# Substitutions in a nanobody against a Rhizobium DUF2293 domain-containing protein

Target sequence: MPKYTVDKVSDHIRKHHPRCPEFAVNFFAAEVAKKKWRGASIGKAVGITMQNYLRHNMTRYEGLLLAGVSREDARRLVKPKIDRMIRSWR

Starting nanobody, numbered sequentially rather than by an antibody scheme: QVQLQESGGGLVQPGGSLRLSCAASGFTFSDYSMSWVRQAPGEGREWVSSINYDGSNKYYADSVKGRFTIARDNVKNTLYLLMDSLKSDDTAVYYCARFDGGGRDFSWGQGTQVTVSS

A model of the two together, with the target as the first chain:
């Protein structure tokens, strides 16, 4: 199972998300490097990590789940905000 | 192992105030969003408030907005809920909760009873 190094992940983020602040690059790279990735390219691993972090920390997603909104509906409701944030780093 | 322990509940008159605490251990508290949930007798769980990992984003249910304040202390690994202008409808057991990404569910503690009696 591939485990990506911090340096490889940082380089990937800087190339594909050049407007991502350096502190966020370092944070996401560390998070990706903590895990072994089954069947995921480095780009997919970065994408999953960014989306998961933003969903839980920069949206009301967890509150929607606790209010009884289905996982599918809660994800759909917060996706536009997540997408805007990630796009801002292109 | 995730451990969450709520405290600070009690009996209070309408219009009164309470501060709830949730002591967290067994995980890196400062990496996680945290939530308060309540359950009145005979009812389902109702989401109350959430706070992100560093406290920069706070969210509230409409029923408590303007009256309750969520806060966290990442040095003491403690979550707080400051409750003002309490009403009888706020009577419930209050739980703190953390999302368990692996299980796609939440971890929460034993709860603390808040009773607002007229």

All structures and outcomes here come from computation, not from experiment.

## S50N and F99T

S50N with F99T is predicted to render the binder less potent. In the starting design, our first baseline, CDR3 Phe99 rests against target His56 and Leu65, while CDR2 Ser50 grazes target Gly63. The mutant cannot be placed reliably, so lost packing is only a possible cause.

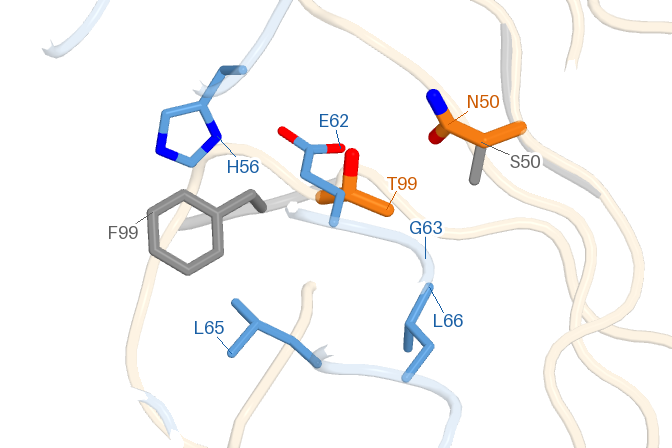
F99T and S50N overlaid on the baseline pose near target His56, Gly63 and Leu65, with old side chains gray, new ones orange and target residues blue. Dashes in these pictures mark polar contacts in a single prediction; the text goes by what most predictions agree on, which may be fewer bonds.

## S33K, S50N, Y53V and F106M

Together, S33K, S50N, Y53V and F106M hinder predicted binding. Baseline Ser33 and Tyr53 form hydrogen bonds around target Asn57, and binder Phe106 lies against target Glu62, Leu65 and Leu66. Either patch could suffer, but the mutant's pose is uncertain.

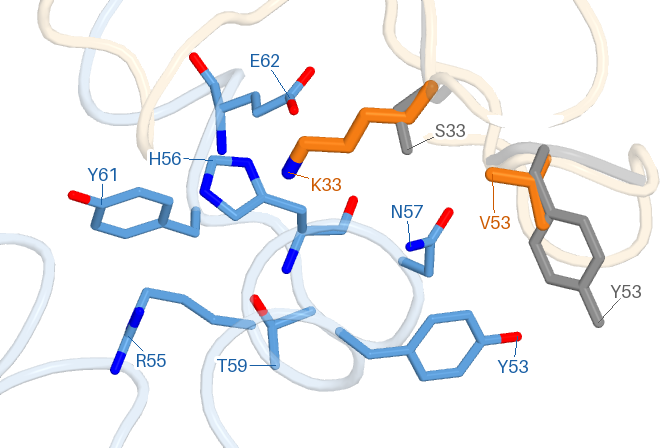
S33K and Y53V overlaid on the baseline pose near target Tyr53, His56 and Asn57.

## N52D and N57S

With N52D and N57S, the binder is expected to rank below the baseline. Both original CDR2 asparagines hydrogen-bond to the backbone of target Asn57. Their replacements may not preserve those bonds, though no dependable pose emerges to check.

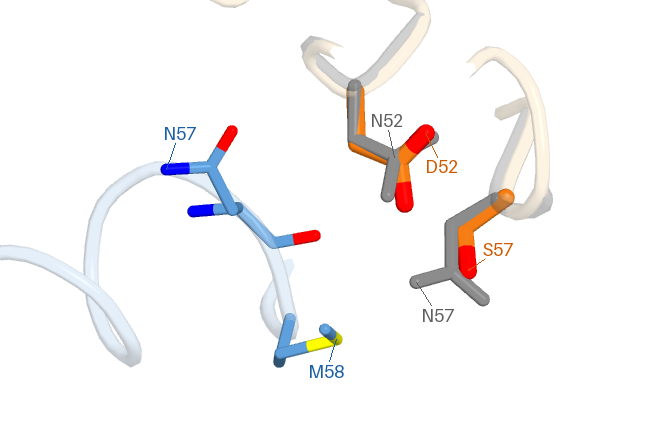
N52D and N57S overlaid on the baseline pose near target Asn57 and Met58.

## Y53N, N57L, G101W and R104D

Modeling suggests that with Y53N, N57L, G101W and R104D the binder gains a great deal of affinity. This mutant becomes the baseline.

In CDR3, Asp104 forms a salt bridge with target Arg71, where the old arginine put like charges together. Binder Trp101 lies against target Asn52 and His56, where glycine made no lasting contact. In CDR2, Asn53 keeps the hydrogen bond to target Tyr53, and Leu57 trades a hydrogen bond for nonpolar contact with target Met58. Charge pairing and added packing plausibly explain the gain, but no substitution is isolated.

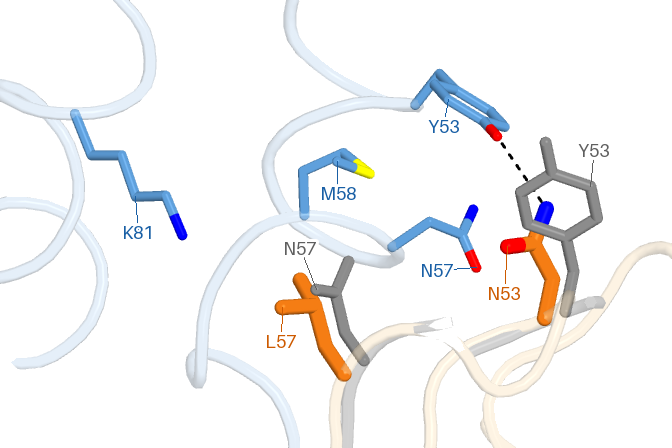
Y53N and N57L with target Tyr53, Asn57 and Met58.

## N53T and Y59Q

N53T with Y59Q is predicted to be detrimental to binding. Binder Thr53 lacks the hydrogen bond to target Tyr53. Binder Gln59 still meets target Arg60 but loses the tyrosine's contact with target Thr59. Binder Leu57 picks up that contact, apparently without compensating.

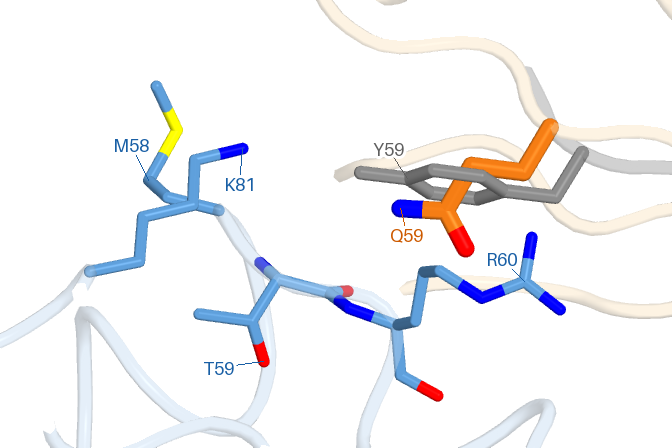
Y59Q with target Thr59 and Arg60.

## F99A and G102D

F99A with G102D renders the binder more potent in the model, and both are carried forward. Binder residue 99 keeps touching target Glu62 but gives up target His56, while binder Asp102, like the glycine before it, has no stable partner. Binder Trp101 now reaches target Tyr53, and binder Asp104 loses a backbone hydrogen bond to target Arg71. CDR3 may settle differently, but the contacts offer no clear explanation.

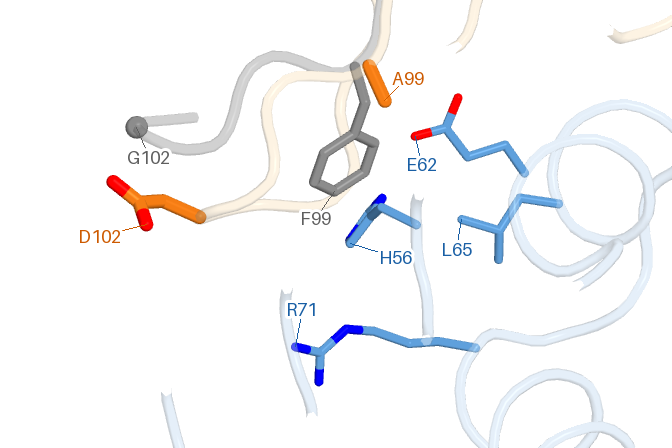
F99A and G102D with target His56, Glu62 and Arg71.

## N52D

N52D alone greatly hinders predicted binding. Binder Asn52 sits against target Asn57 and hydrogen-bonds to its backbone, whereas aspartate only brushes target Asn57 and Met58. An amide can donate a hydrogen bond and a carboxylate cannot, which probably accounts for the loss. Binder Trp101 also leaves target Asn52, and a new salt bridge from binder Asp102 to target Lys35 does not rescue the mutant.

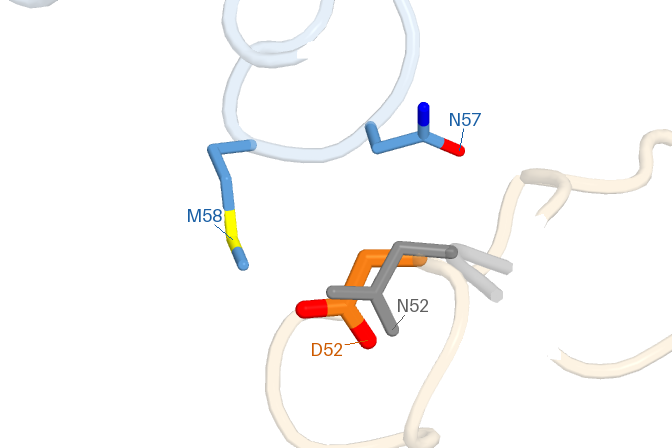
N52D with target Asn57 and Met58.

## N53Y, L57N, W101G and D104R

With N53Y, L57N, W101G and D104R, predicted binding ranks far below the baseline. These reversions restore the original CDR2 hydrogen bonds but remove the leucine and tryptophan packing and return a positive charge beside target Arg71. Binder Asp102 gains salt bridges to target Arg71 and Arg75, which seem insufficient to cover the losses.

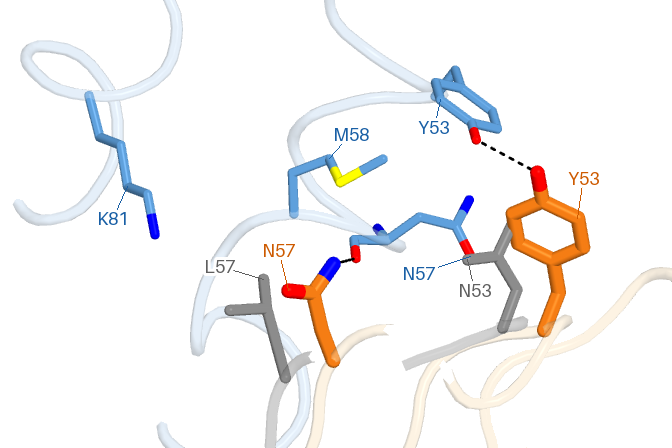
N53Y and L57N with target Tyr53, Asn57 and Met58.

## L57Y and W101E

Modeling suggests that L57Y with W101E costs the binder much of its affinity. Binder Tyr57 still contacts target Met58, but binder Glu101 keeps no hold on target Asn52, Tyr53 or His56. Losing the broad indole ring is therefore the likelier cause.

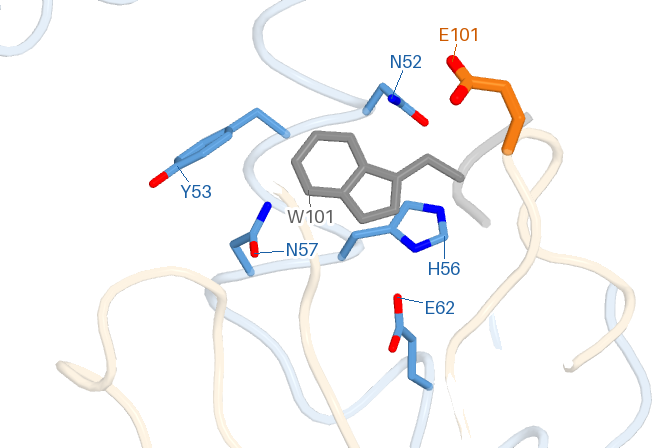
W101E with target Asn52, Tyr53 and His56.

## A99Y

A99Y is predicted to be neutral for binding, so alanine stays. Tyrosine keeps the contact with target Glu62, adds target His56 and Leu65, and hydrogen-bonds to target Arg71. Binder Trp101, however, loses target Tyr53, which may offset the additions. A side chain can make more contacts without improving the whole interface.

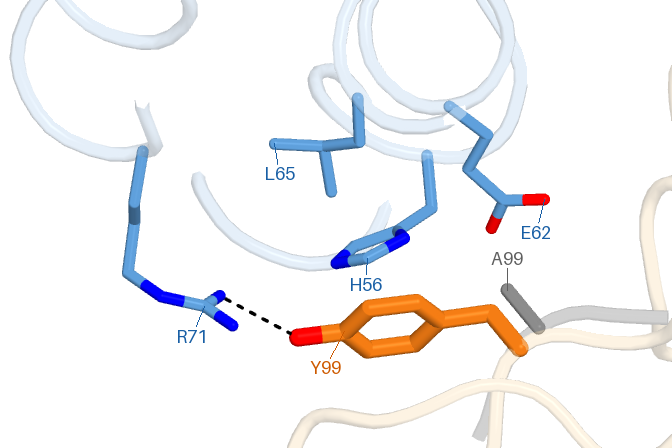
A99Y with target His56, Glu62, Leu65 and Arg71.

## Y32T, S33K, S35T and D104F

Y32T, S33K, S35T and D104F are expected to render the binder far less potent. Baseline Tyr32 and Ser35 only skim the target, whereas binder Ser33 hydrogen-bonds to target His56 and Asn57, and binder Asp104 pairs with target Arg71. Lysine may be too long at 33, and phenylalanine cannot form a salt bridge, but the new pose is unresolved.

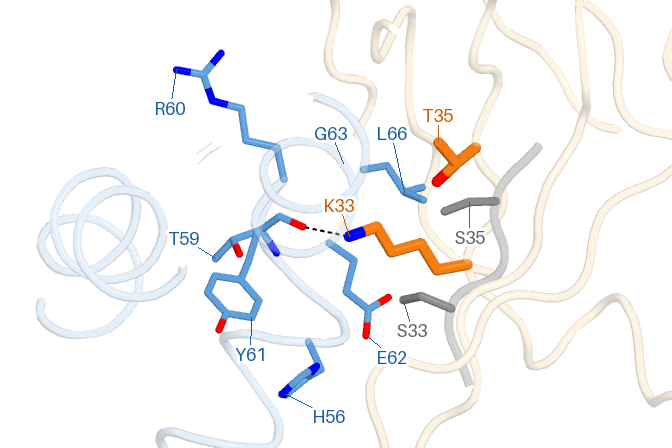
S33K and S35T with target His56 and Leu66.

## N53F, L57V, W101R and D105E

N53F, L57V, W101R and D105E strongly hinder computed binding. Binder Phe53 touches target Tyr53 without a hydrogen bond, the shorter Val57 loses target Met58, and binder Arg101 retains only target His56. Binder Asn52 also loses its hydrogen bond. Binder position 105 makes no lasting contact before or after, so the other changes probably matter more.

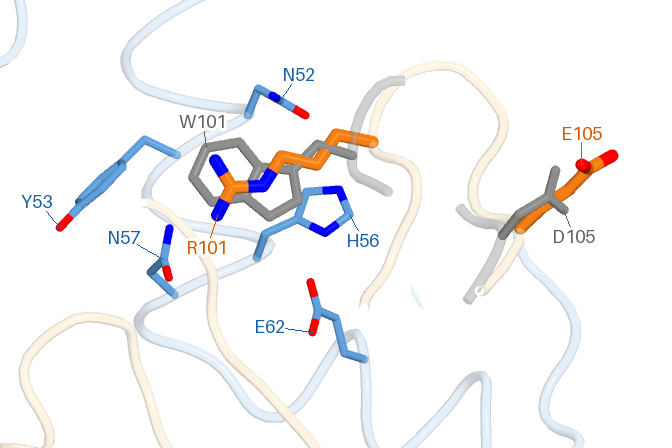
W101R and D105E with target Asn52, Tyr53 and His56.

## S35W, S50L, A99R and F106M

With S35W, S50L, A99R and F106M, the binder is expected to rank far below the baseline. Three small side chains near target Leu66, Gly63 and Glu62 become bulky, and binder position 106 loses its ring. Crowding is plausible, although the model finds no trustworthy placement.

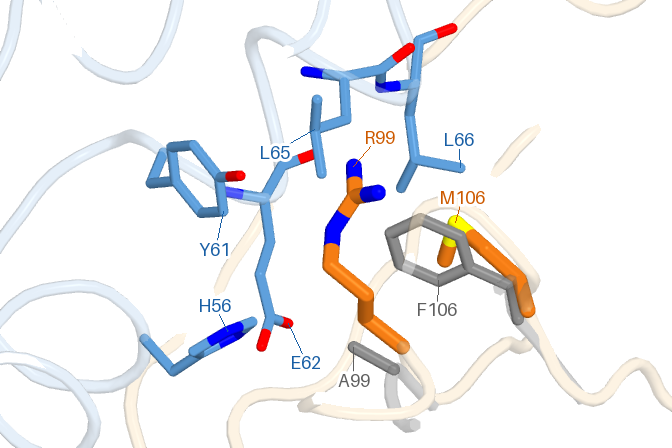
A99R and F106M overlaid on the baseline pose near target Glu62, Leu65 and Leu66.

## Y32R, N53G, Y59G and A99V

Modeling suggests a large loss of affinity upon Y32R, N53G, Y59G and A99V. The glycines remove the side chains that hydrogen-bond to target Tyr53 and cover target Thr59 and Arg60, and may also loosen CDR2. Without a reliable pose, the cause remains open.

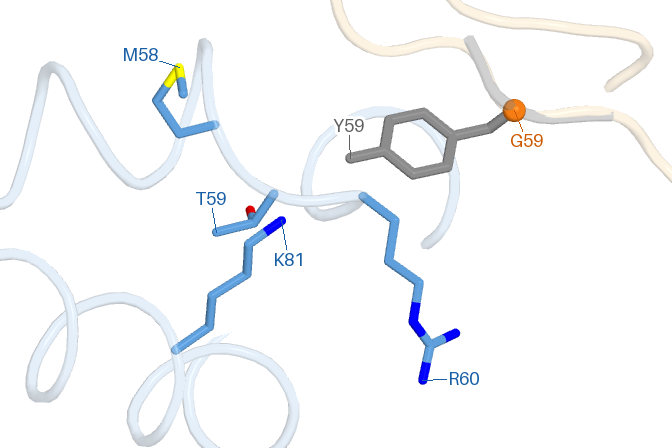
Y59G overlaid on the baseline pose near target Thr59 and Arg60.

## N53S, A99F, W101G and D104R

N53S, A99F, W101G and D104R are predicted to be highly detrimental to binding. Binder Ser53 hydrogen-bonds to target Asn57 instead of target Tyr53, and binder Phe99 adds contact with target His56 and Leu65. The tryptophan packing disappears, and like charges replace the salt bridge at target Arg71. These losses probably dominate.

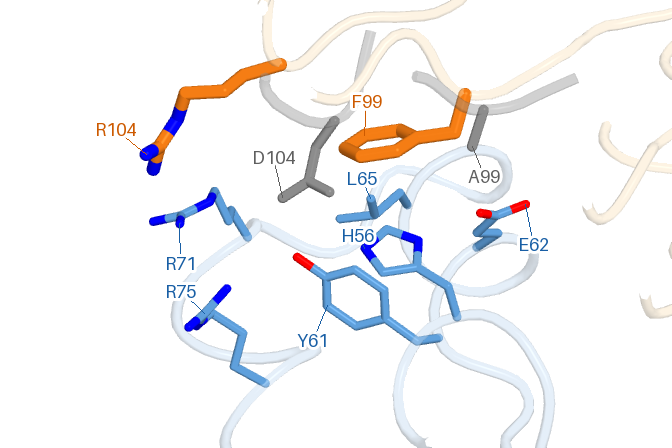
A99F and D104R with target His56, Leu65 and Arg71.

## L57Q, Y59H, W101T and D104Y

L57Q, Y59H, W101T and D104Y render the binder less potent in the model. Binder Gln57 keeps target Met58, but binder His59 loses target Thr59 and binder Thr101 has no stable contact. Binder Tyr104 hydrogen-bonds to target Arg71, perhaps partly replacing the salt bridge.

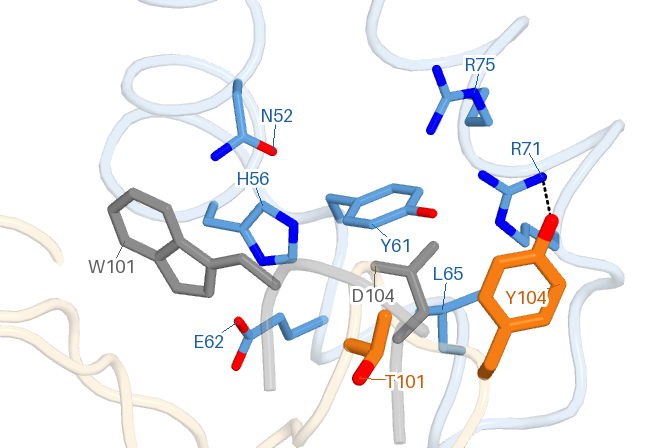
W101T and D104Y with target Asn52, His56 and Arg71.

## G103T

G103T helps predicted binding and is kept. Binder Gly103 has no lasting contact, and threonine only grazes target Arg71, so direct contacts do not explain the gain. Threonine may restrict the flexibility of CDR3.

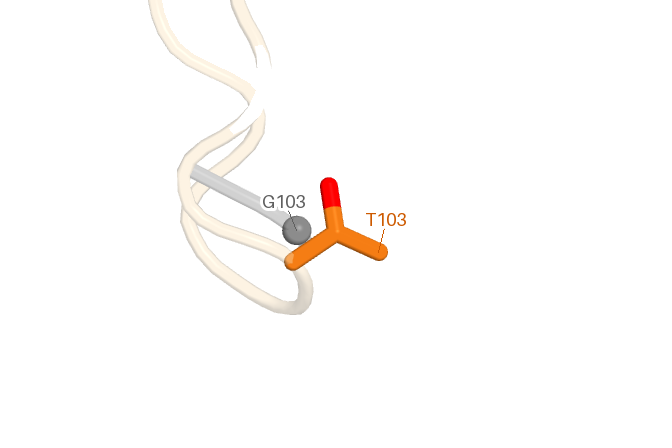
G103T, with no target residue near enough to be drawn.

## The resulting design

The best design carries Y53N, N57L, F99A, G101W, G102D, G103T and R104D, and is predicted to bind far better than the start, with a confidently modeled interface.

Final sequence: QVQLQESGGGLVQPGGSLRLSCAASGFTFSDYSMSWVRQAPGEGREWVSSINNDGSLKYYADSVKGRFTIARDNVKNTLYLLMDSLKSDDTAVYYCARADWDTDDFSWGQGTQVTVSS

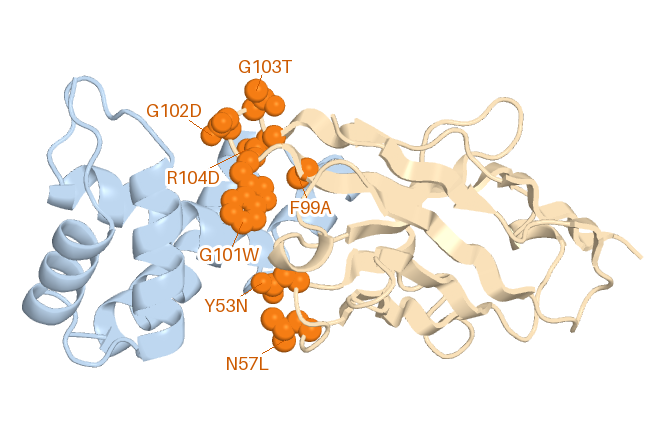
The final complex, with the target pale blue, the binder pale orange and the substituted side chains as orange spheres.

## What this target wants from a binder

In CDR3, the predictions favor a large aromatic at 101 and an acid at 104, although neither is tested alone. In the final model, binder Trp101 covers target Asn52, Tyr53, His56 and Asn57. Binder Asp104 forms salt bridges with target Arg71 and Arg75 and hydrogen bonds with target His56 and Tyr61. Threonine is preferred to glycine at binder position 103, while 99 accepts alanine or tyrosine.

Around target Asn57, the favored binder residues are compact, neutral hydrogen-bonders: Ser33, Asn52 and Asn53, with the most direct evidence for Asn52. Binder Leu57 and Tyr59 supply nonpolar and aromatic surface for target Met58 through Arg60. Binder Val37, Trp47, Phe106 and Trp108 form a hydrophobic patch around target Leu66, though only Phe106 is varied.

The predictions argue most directly against aspartate at binder position 52. Combined substitutions also disfavor arginine at 104, removing Trp101, stripping CDR2 side chains, and enlarging the serines at 33, 35 and 50.